Biochemist: Which surface does this minibinder cover on its target, the NAD(P)-binding domain-containing protein from Fusarium?

Structural biologist: The binder's first strand pairs with an exposed target strand, while its second helix lies across a largely hydrophobic patch between that sheet and a target helix. Nothing here is measured: both structures and outcomes come from a prediction model.

Biochemist: The target sequence is MAPHITVVPASTRVGTETIRWLLASSEKPLVRGIYRDTSKCPAEYTNTYNFEAVKGDVEIGDVLDFTGSDAVLYVPPPTYEKKMDLADWARQTATNVKDALHRASVKRLVILSGLGSQHVRGVGLACLNHETDQILDDALPDVTILQCTHFLEEFNRL

The starting binder is EEKITLIIRTKYLEIIISAKKKDFKKALKKALKKYYKESYSSEIFKKLLKNVAKLFLQNYYFQ

A model of the two together, with the target as the first chain:
Amino acid sequence: MAPHITVVPASTRVGTETIRWLLASSEKPLVRGIYRDTSKCPAEYTNTYNFEAVKGDVEIGDVLDFTGSDAVLYVPPPTYEKKMDLADWARQTATNVKDALHRASVKRLVILSGLGSQHVRGVGLACLNHETDQILDDALPDVTILQCTHFLEEFNRL
Amino acid sequence: EEKITLIIRTKYLEIIISAKKKDFKKALKKALKKYYKESYSSEIFKKLLKNVAKLFLQNYYFQ
């Protein structure tokens, strides 16, 4: 039986490329991408038999639908607006994800932690990753945390 | 001389990969081989981890 893999949020760069790779796989997994705005889903996916785009928002956890998923890939987003304390945001969104995982009885979670692709050095990104990991590292029997602790040279963009 | 560090962490094991860019693919392959032996996983899930780790590298070198 083909595995069912959900990517959330799906519109991130890593999320989009991961879905593309999964859909190209000869194993033909069933893939669900969760989007705040499904119009962000690349048109090429809408004609793919083993793909579905579903509306959902980690900020509003009741709408997260992981039903049927064997594994979820979670890419913790920063605040969509910088009006909220990042630690509170991380705790809120990670708790919403945890609750949705339990509602769907999901057994496996992969978390992208330590993703500093915006070249932000500071407590903000570390706080997001730390608080998310604290809530999710024991939420399921099989949780894998991928941490990229890349020590970037000072970026003196010009 | 820039090293890339990736940690693969579960409740049962922690694998730390630190290598220069040119050596990182080999180091990652070796680490994932150990991960397979330590935490039974389906083939598609193992490939998922490898692909996600590769995308991390691309994001850091994309600039």

Each step is compared with the parent sequence, the best design so far. What does K3Q/K11Y/L55S/N59E do?

Structural biologist: The binder is far less likely to bind, by the model, and the changes are dropped. No reliable pose emerges. In the parent's second helix, Leu55 rests on target Val14 and Glu17, and Asn59 on target Arg13. Serine probably gives up useful hydrophobic cover, but any of the four changes could contribute.

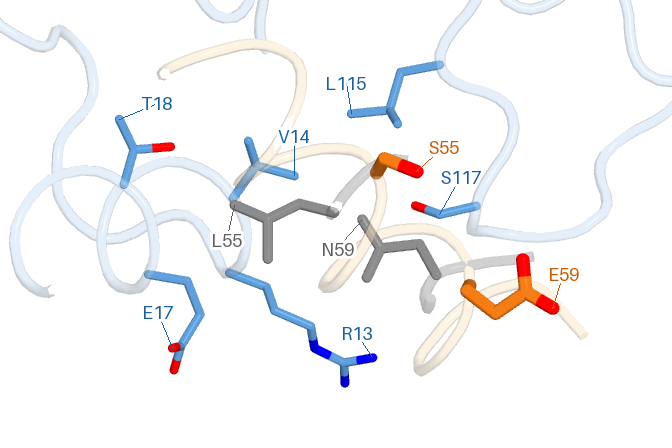
L55S and N59E, laid onto the parent's pose near target Arg13, Val14 and Glu17, with old side chains gray, new ones orange and target residues blue. Each close-up shows one of several predicted models, with close polar atoms joined by dashes; some don't hold up in repeat predictions, and the text doesn't count them.

Biochemist: And F45Y, in that same helix?

Structural biologist: The modelled interaction holds steady, so the parent stays. Either ring packs against target Arg108 and Val110. The hydroxyl adds a hydrogen bond to target Thr144, without evident benefit.

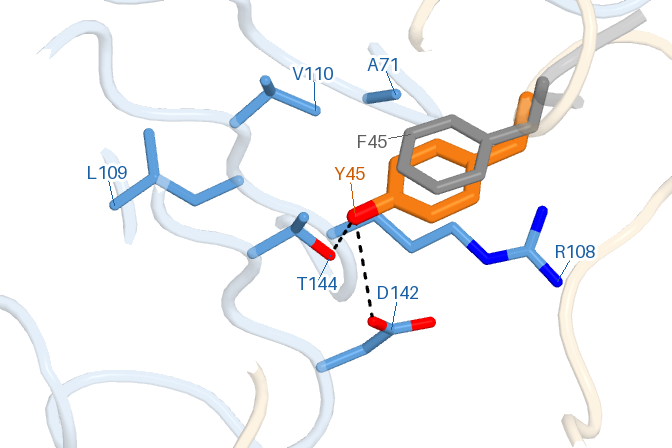
F45Y beside target Arg108, Val110 and Thr144.

Biochemist: What about R9H/Y35R?

Structural biologist: That pair is expected to hurt badly and is discarded. Binder Arg9, on the pairing strand, has a salt bridge to target Asp133 and a backbone hydrogen bond with Ile145. Tyr35, in the binder's first helix, hydrogen-bonds to target Thr144. The variant cannot be placed with confidence, so the blame stays shared.

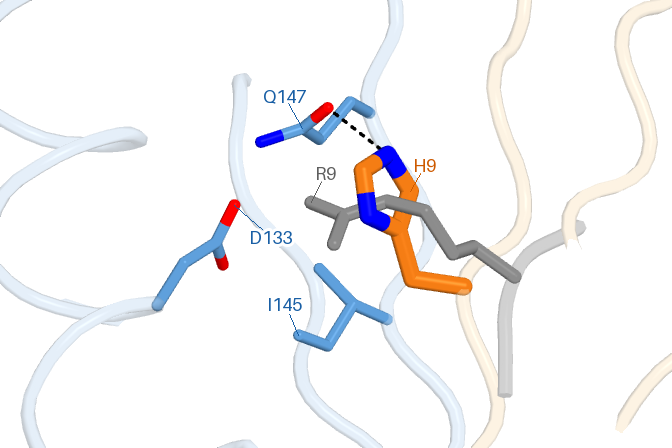
R9H near target Asp133, Ile145 and Gln147.

Biochemist: How does R9K fare alone?

Structural biologist: It is predicted to bind about as tightly, and is not kept. Lysine loses the salt bridge and the packing on target Ile145 but retains the backbone bond. The bridge seems dispensable here.

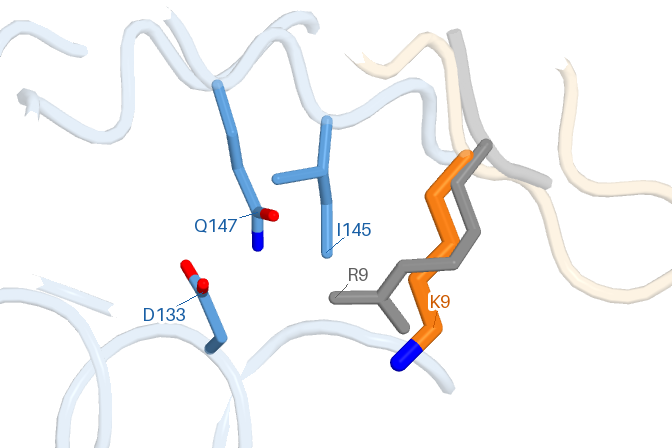
R9K with target Asp133 and Ile145.

Biochemist: And F56Y, on the second helix?

Structural biologist: The model sees no real difference, so Phe56 remains. It sits among target Leu112, Leu115 and Leu146. Tyrosine trades Leu146 for Cys148 and hydrogen-bonds to the backbone of target Ser113, apparently an even exchange.

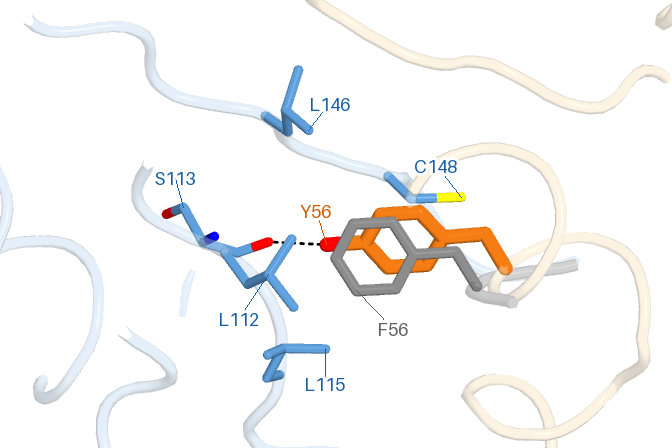
F56Y among target Leu112, Ser113, Leu115, Leu146 and Cys148.

Biochemist: What happens with E2Q, near the amino terminus?

Structural biologist: It is expected neither to help nor to hurt, and the parent stands. Binder Glu2 hydrogen-bonds to target His150, whereas glutamine leans on target Phe155. This loop seems to have no strong preference between them.

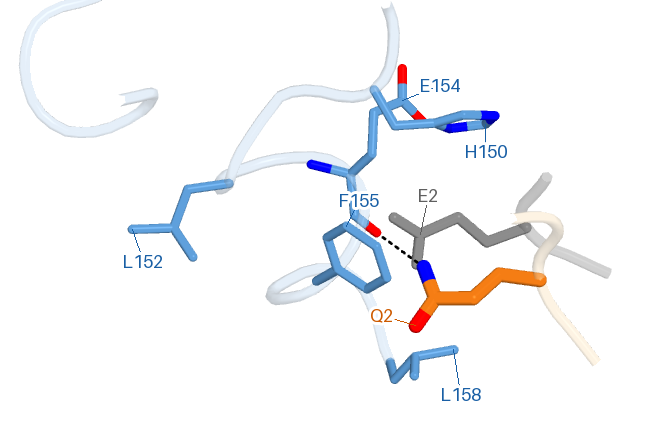
E2Q near target His150 and Phe155.

Biochemist: Next comes L48E/N59K.

Structural biologist: Predicted binding is weaker, with no dependable pose, and both are dropped. Binder Leu48 lies against target Trp21 and Leu22, a greasy spot where a carboxylate would be costly to bury. Lys59 could also be repelled by target Arg13. Both explanations are plausible.

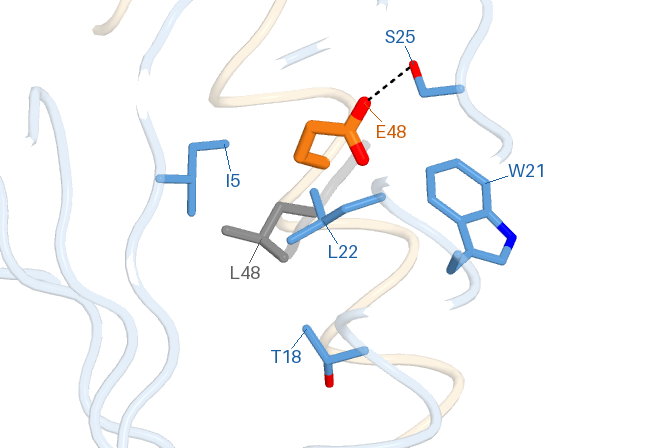
L48E beside target Trp21 and Leu22.

Biochemist: And R9N/L48E/V52I/L55V?

Structural biologist: The modelled interaction gets much weaker, and the parent is retained. The pose is again uncertain. Besides altering the strand, this disturbs the binder's hydrophobic stripe of Leu48, Val52 and Leu55, in which Val52 touches target Leu112 and Leu146. Glu48 is a recurring suspect, but never appears alone.

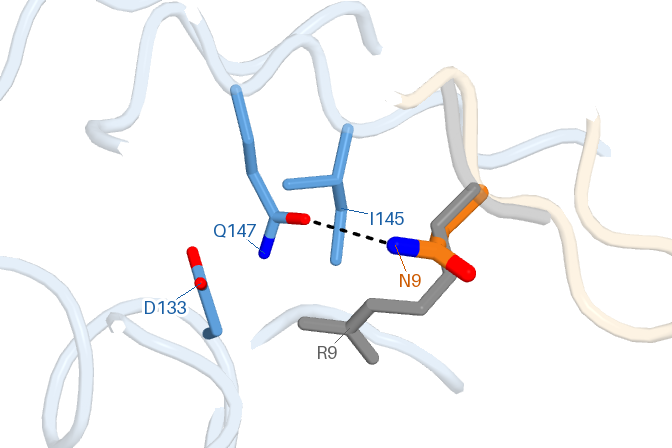
R9N near target Asp133 and Ile145.

Biochemist: What of I4A/R9K, both in the first strand?

Structural biologist: This version is more likely to bind, by the model, and becomes the parent sequence. Binder Ile4 has no steady contact, while alanine packs on target Phe151. Lys9 again keeps just its backbone bond, and binder Lys47 gains a salt bridge to target Glu27. Since R9K alone is neutral, I4A probably makes the difference, possibly in concert with it.

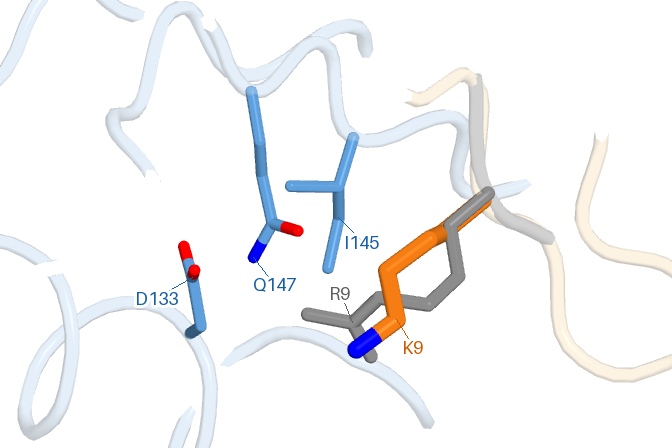
R9K beside target Asp133, Ile145 and Gln147.

Biochemist: Then K25E/I44F/L55Y/N59F?

Structural biologist: It is predicted to bind more tightly, and all four changes are carried forward. Binder Ile44 touches target Pro3 and Glu27; phenylalanine also reaches Ile5, Trp21, Leu22 and Pro29. Tyr55 extends leucine's contacts on target Glu17 and Thr18 to Val14 and Trp21. Phe59 gives up asparagine's hydrogen bond to target Arg13 but lies over Arg13, Val14 and Glu17.

Binder position 25 stays off the interface, and binder Tyr35 loses its bond to target Thr144. Broader aromatic coverage is the likely benefit, though no single ring can claim it.

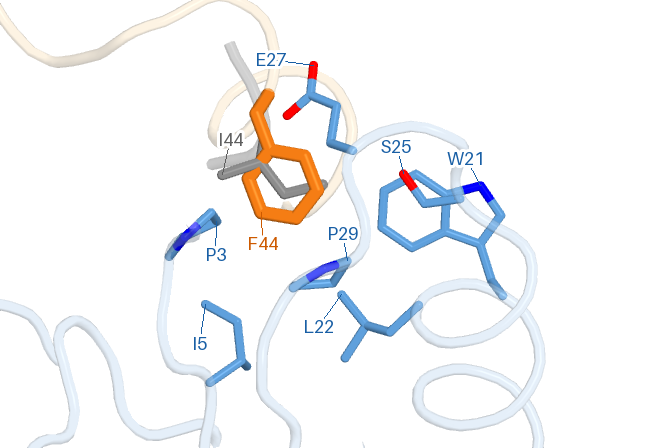
I44F among target Pro3, Ile5, Trp21, Leu22, Glu27 and Pro29.

Biochemist: Does K3V matter?

Structural biologist: Predicted binding is essentially unchanged, so Lys3 stays. In this parent, neither lysine nor valine makes lasting contact there, which may explain the indifference.

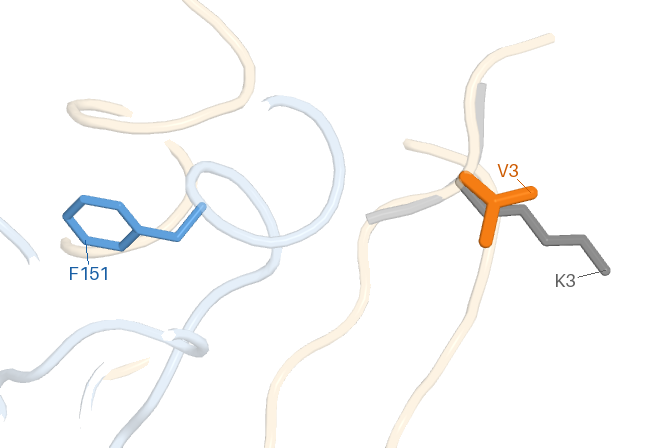
K3V near target Phe151.

Biochemist: How about K47N/L57Y, in the second helix?

Structural biologist: The binder is about as likely to bind, by the model, and neither change is adopted. Asn47 rests on target Trp21 as lysine does. Binder Leu57 packs on target Cys148, which tyrosine only grazes, seemingly at little cost.

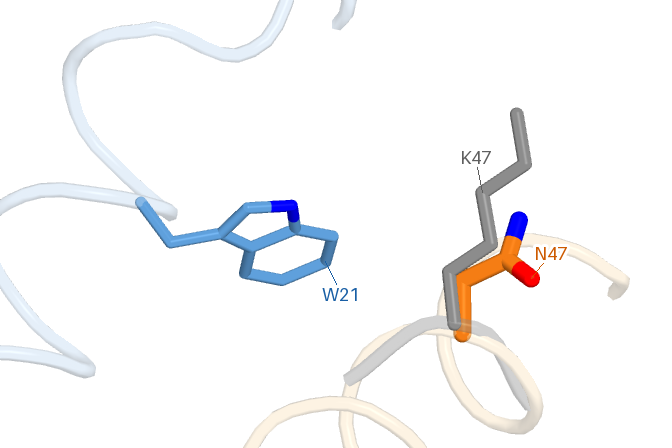
K47N beside target Trp21.

Biochemist: And K3R/F45E?

Structural biologist: These are expected to hurt, and are set aside. Binder Arg3 picks up target Phe151, but Glu45 abandons the ring's packing on target Pro3 and Ile5 and hardly reaches Arg108. Losing the ring is the likelier cause, as tyrosine is tolerated there, though the changes are not separated.

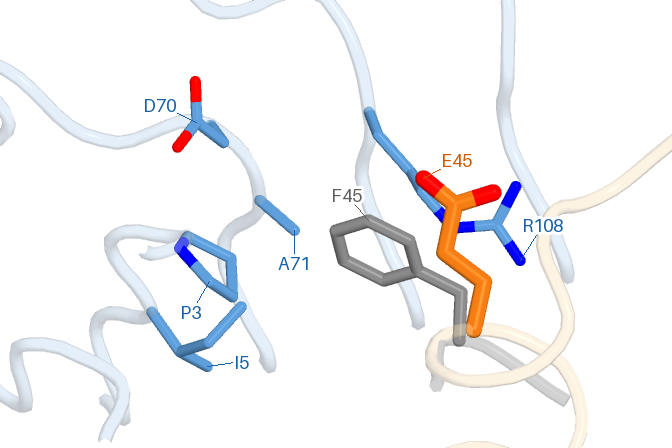
F45E near target Pro3, Ile5 and Arg108.

Biochemist: What does L57K do?

Structural biologist: The modelled interaction gets weaker, so the parent keeps leucine. Lysine scarcely touches target Cys148, but the same is true of the tolerated tyrosine. The charge may therefore matter more than the lost contact.

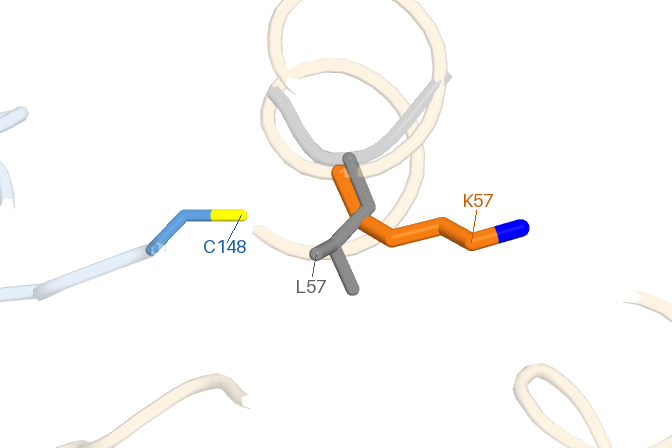
L57K beside target Cys148.

Biochemist: Now K9R, restoring the starting residue?

Structural biologist: It is expected to help, and gives the new parent sequence. On top of the backbone bond, arginine regains the salt bridge to target Asp133 and the packing on Ile145, and adds a hydrogen bond to Gln147. That extra bond might explain why arginine has an edge now that it lacks in the starting design.

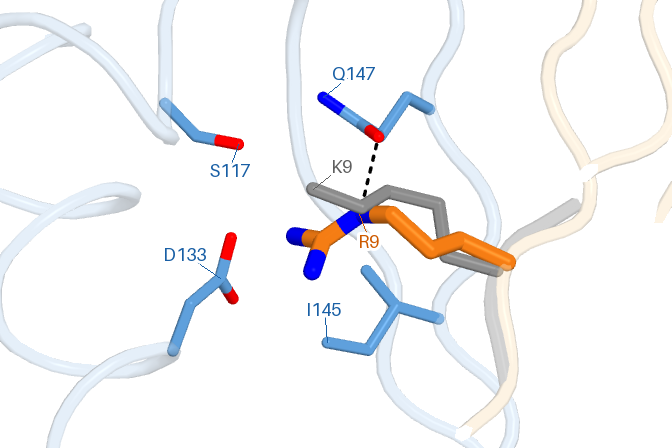
K9R with target Asp133, Ile145 and Gln147.

Biochemist: And R9K/L57V?

Structural biologist: Tighter binding is predicted, and both changes are kept. Lys9 surrenders arginine's side-chain contacts, and Val57 only brushes target Cys148. Elsewhere, binder Leu6 gains packing on target Leu146, binder Phe56 on Val14, and binder Tyr60 on Cys148. The sequence differs from the earlier Lys9 parent only by Val57, which points to valine. Its own contacts do not explain the gain; perhaps it lets its neighbours settle.

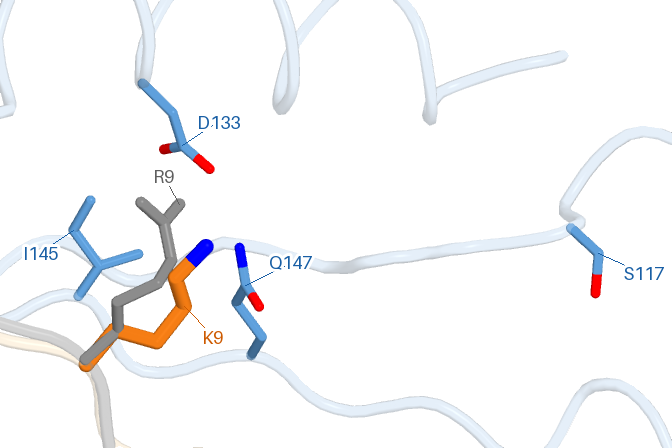
R9K near target Asp133, Ile145 and Gln147.

Biochemist: What about L6G/N51L?

Structural biologist: The binder is predicted to bind far more weakly, and the pair is rejected. No convincing pose remains. In the parent, Leu6 packs on target Leu146 and Asn51 on target Trp21. Glycine removes a side chain and may loosen the pairing strand, although Leu51 could contribute too.

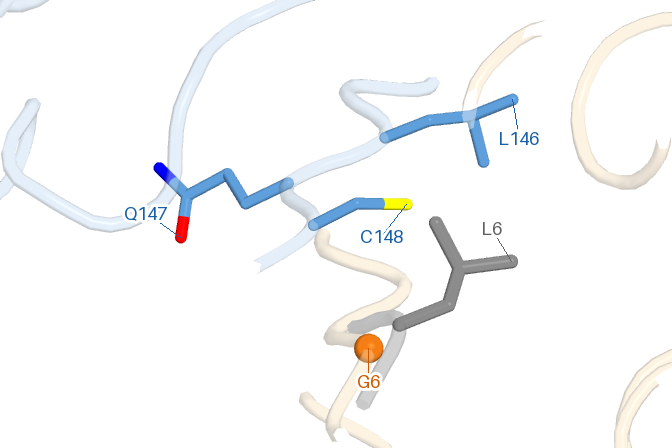
L6G beside target Leu146, Gln147 and Cys148.

Biochemist: And I7V/Y40V?

Structural biologist: The modelled interaction is much the same, so the parent stands. Binder Val7, like isoleucine, suits a strand, packs on target Leu115 and keeps the backbone bond with Gln147. Tyr40, in a binder loop, has only a glancing contact with target Arg108 to lose.

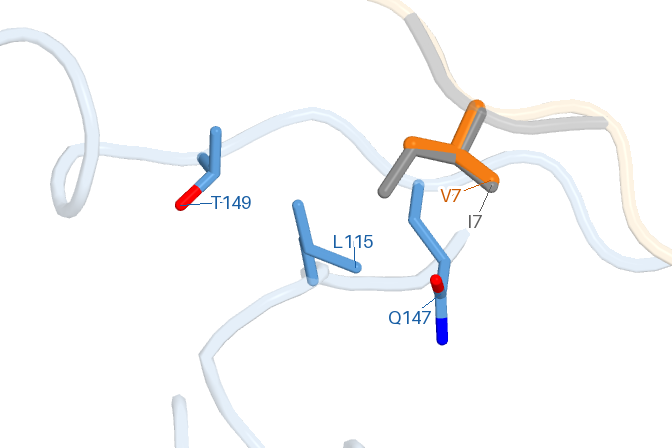
I7V with target Leu115 and Gln147.

Biochemist: Which design comes out best overall?

Structural biologist: The one carrying I4A/R9K/K25E/I44F/L55Y/L57V/N59F. It has a confidently modelled interface and is far more likely to bind than the start, by the model.

Its sequence is EEKATLIIKTKYLEIIISAKKKDFEKALKKALKKYYKESYSSEFFKKLLKNVAKYFVQFYYFQ

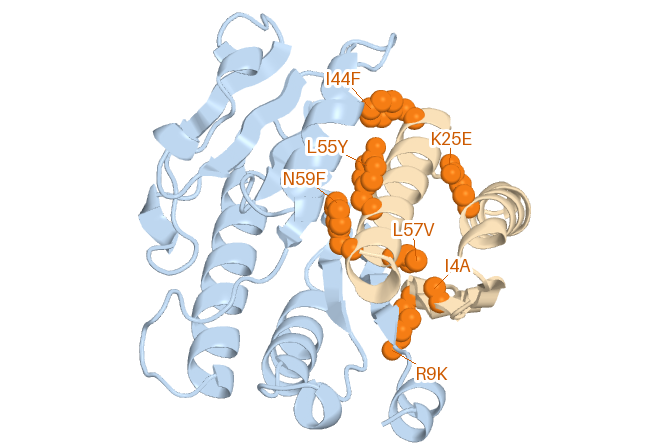
The whole final complex, with the target pale blue, the binder pale orange and side chains that differ from the start as orange spheres.

Biochemist: So what does this target want from a binder?

Structural biologist: The predictions favor an intact pairing strand, with binder positions 7 and 9 bonding to the backbone of target Gln147 and Ile145, and hydrophobic side chains at 6 and 8 over target Leu146. Position 9 takes lysine or arginine, and its salt bridge is optional.

On the binder helix, they favor aromatics at 44 and 45 near target Pro3 and Ile5, at 55 and 59 along the target helix, and at 56 beside target Leu112. Nonpolar Leu48, Leu49 and Val52 fill the middle, while Tyr60 and Tyr61 cover target Cys148 and His150. Small side chains suit binder positions 4 and 57.

They disfavor lysine at 57 and, judging only from combined changes, glutamate at 45 or 48, serine at 55 and glycine at 6. Broad hydrophobic coverage appears to count for more than an added hydrogen bond.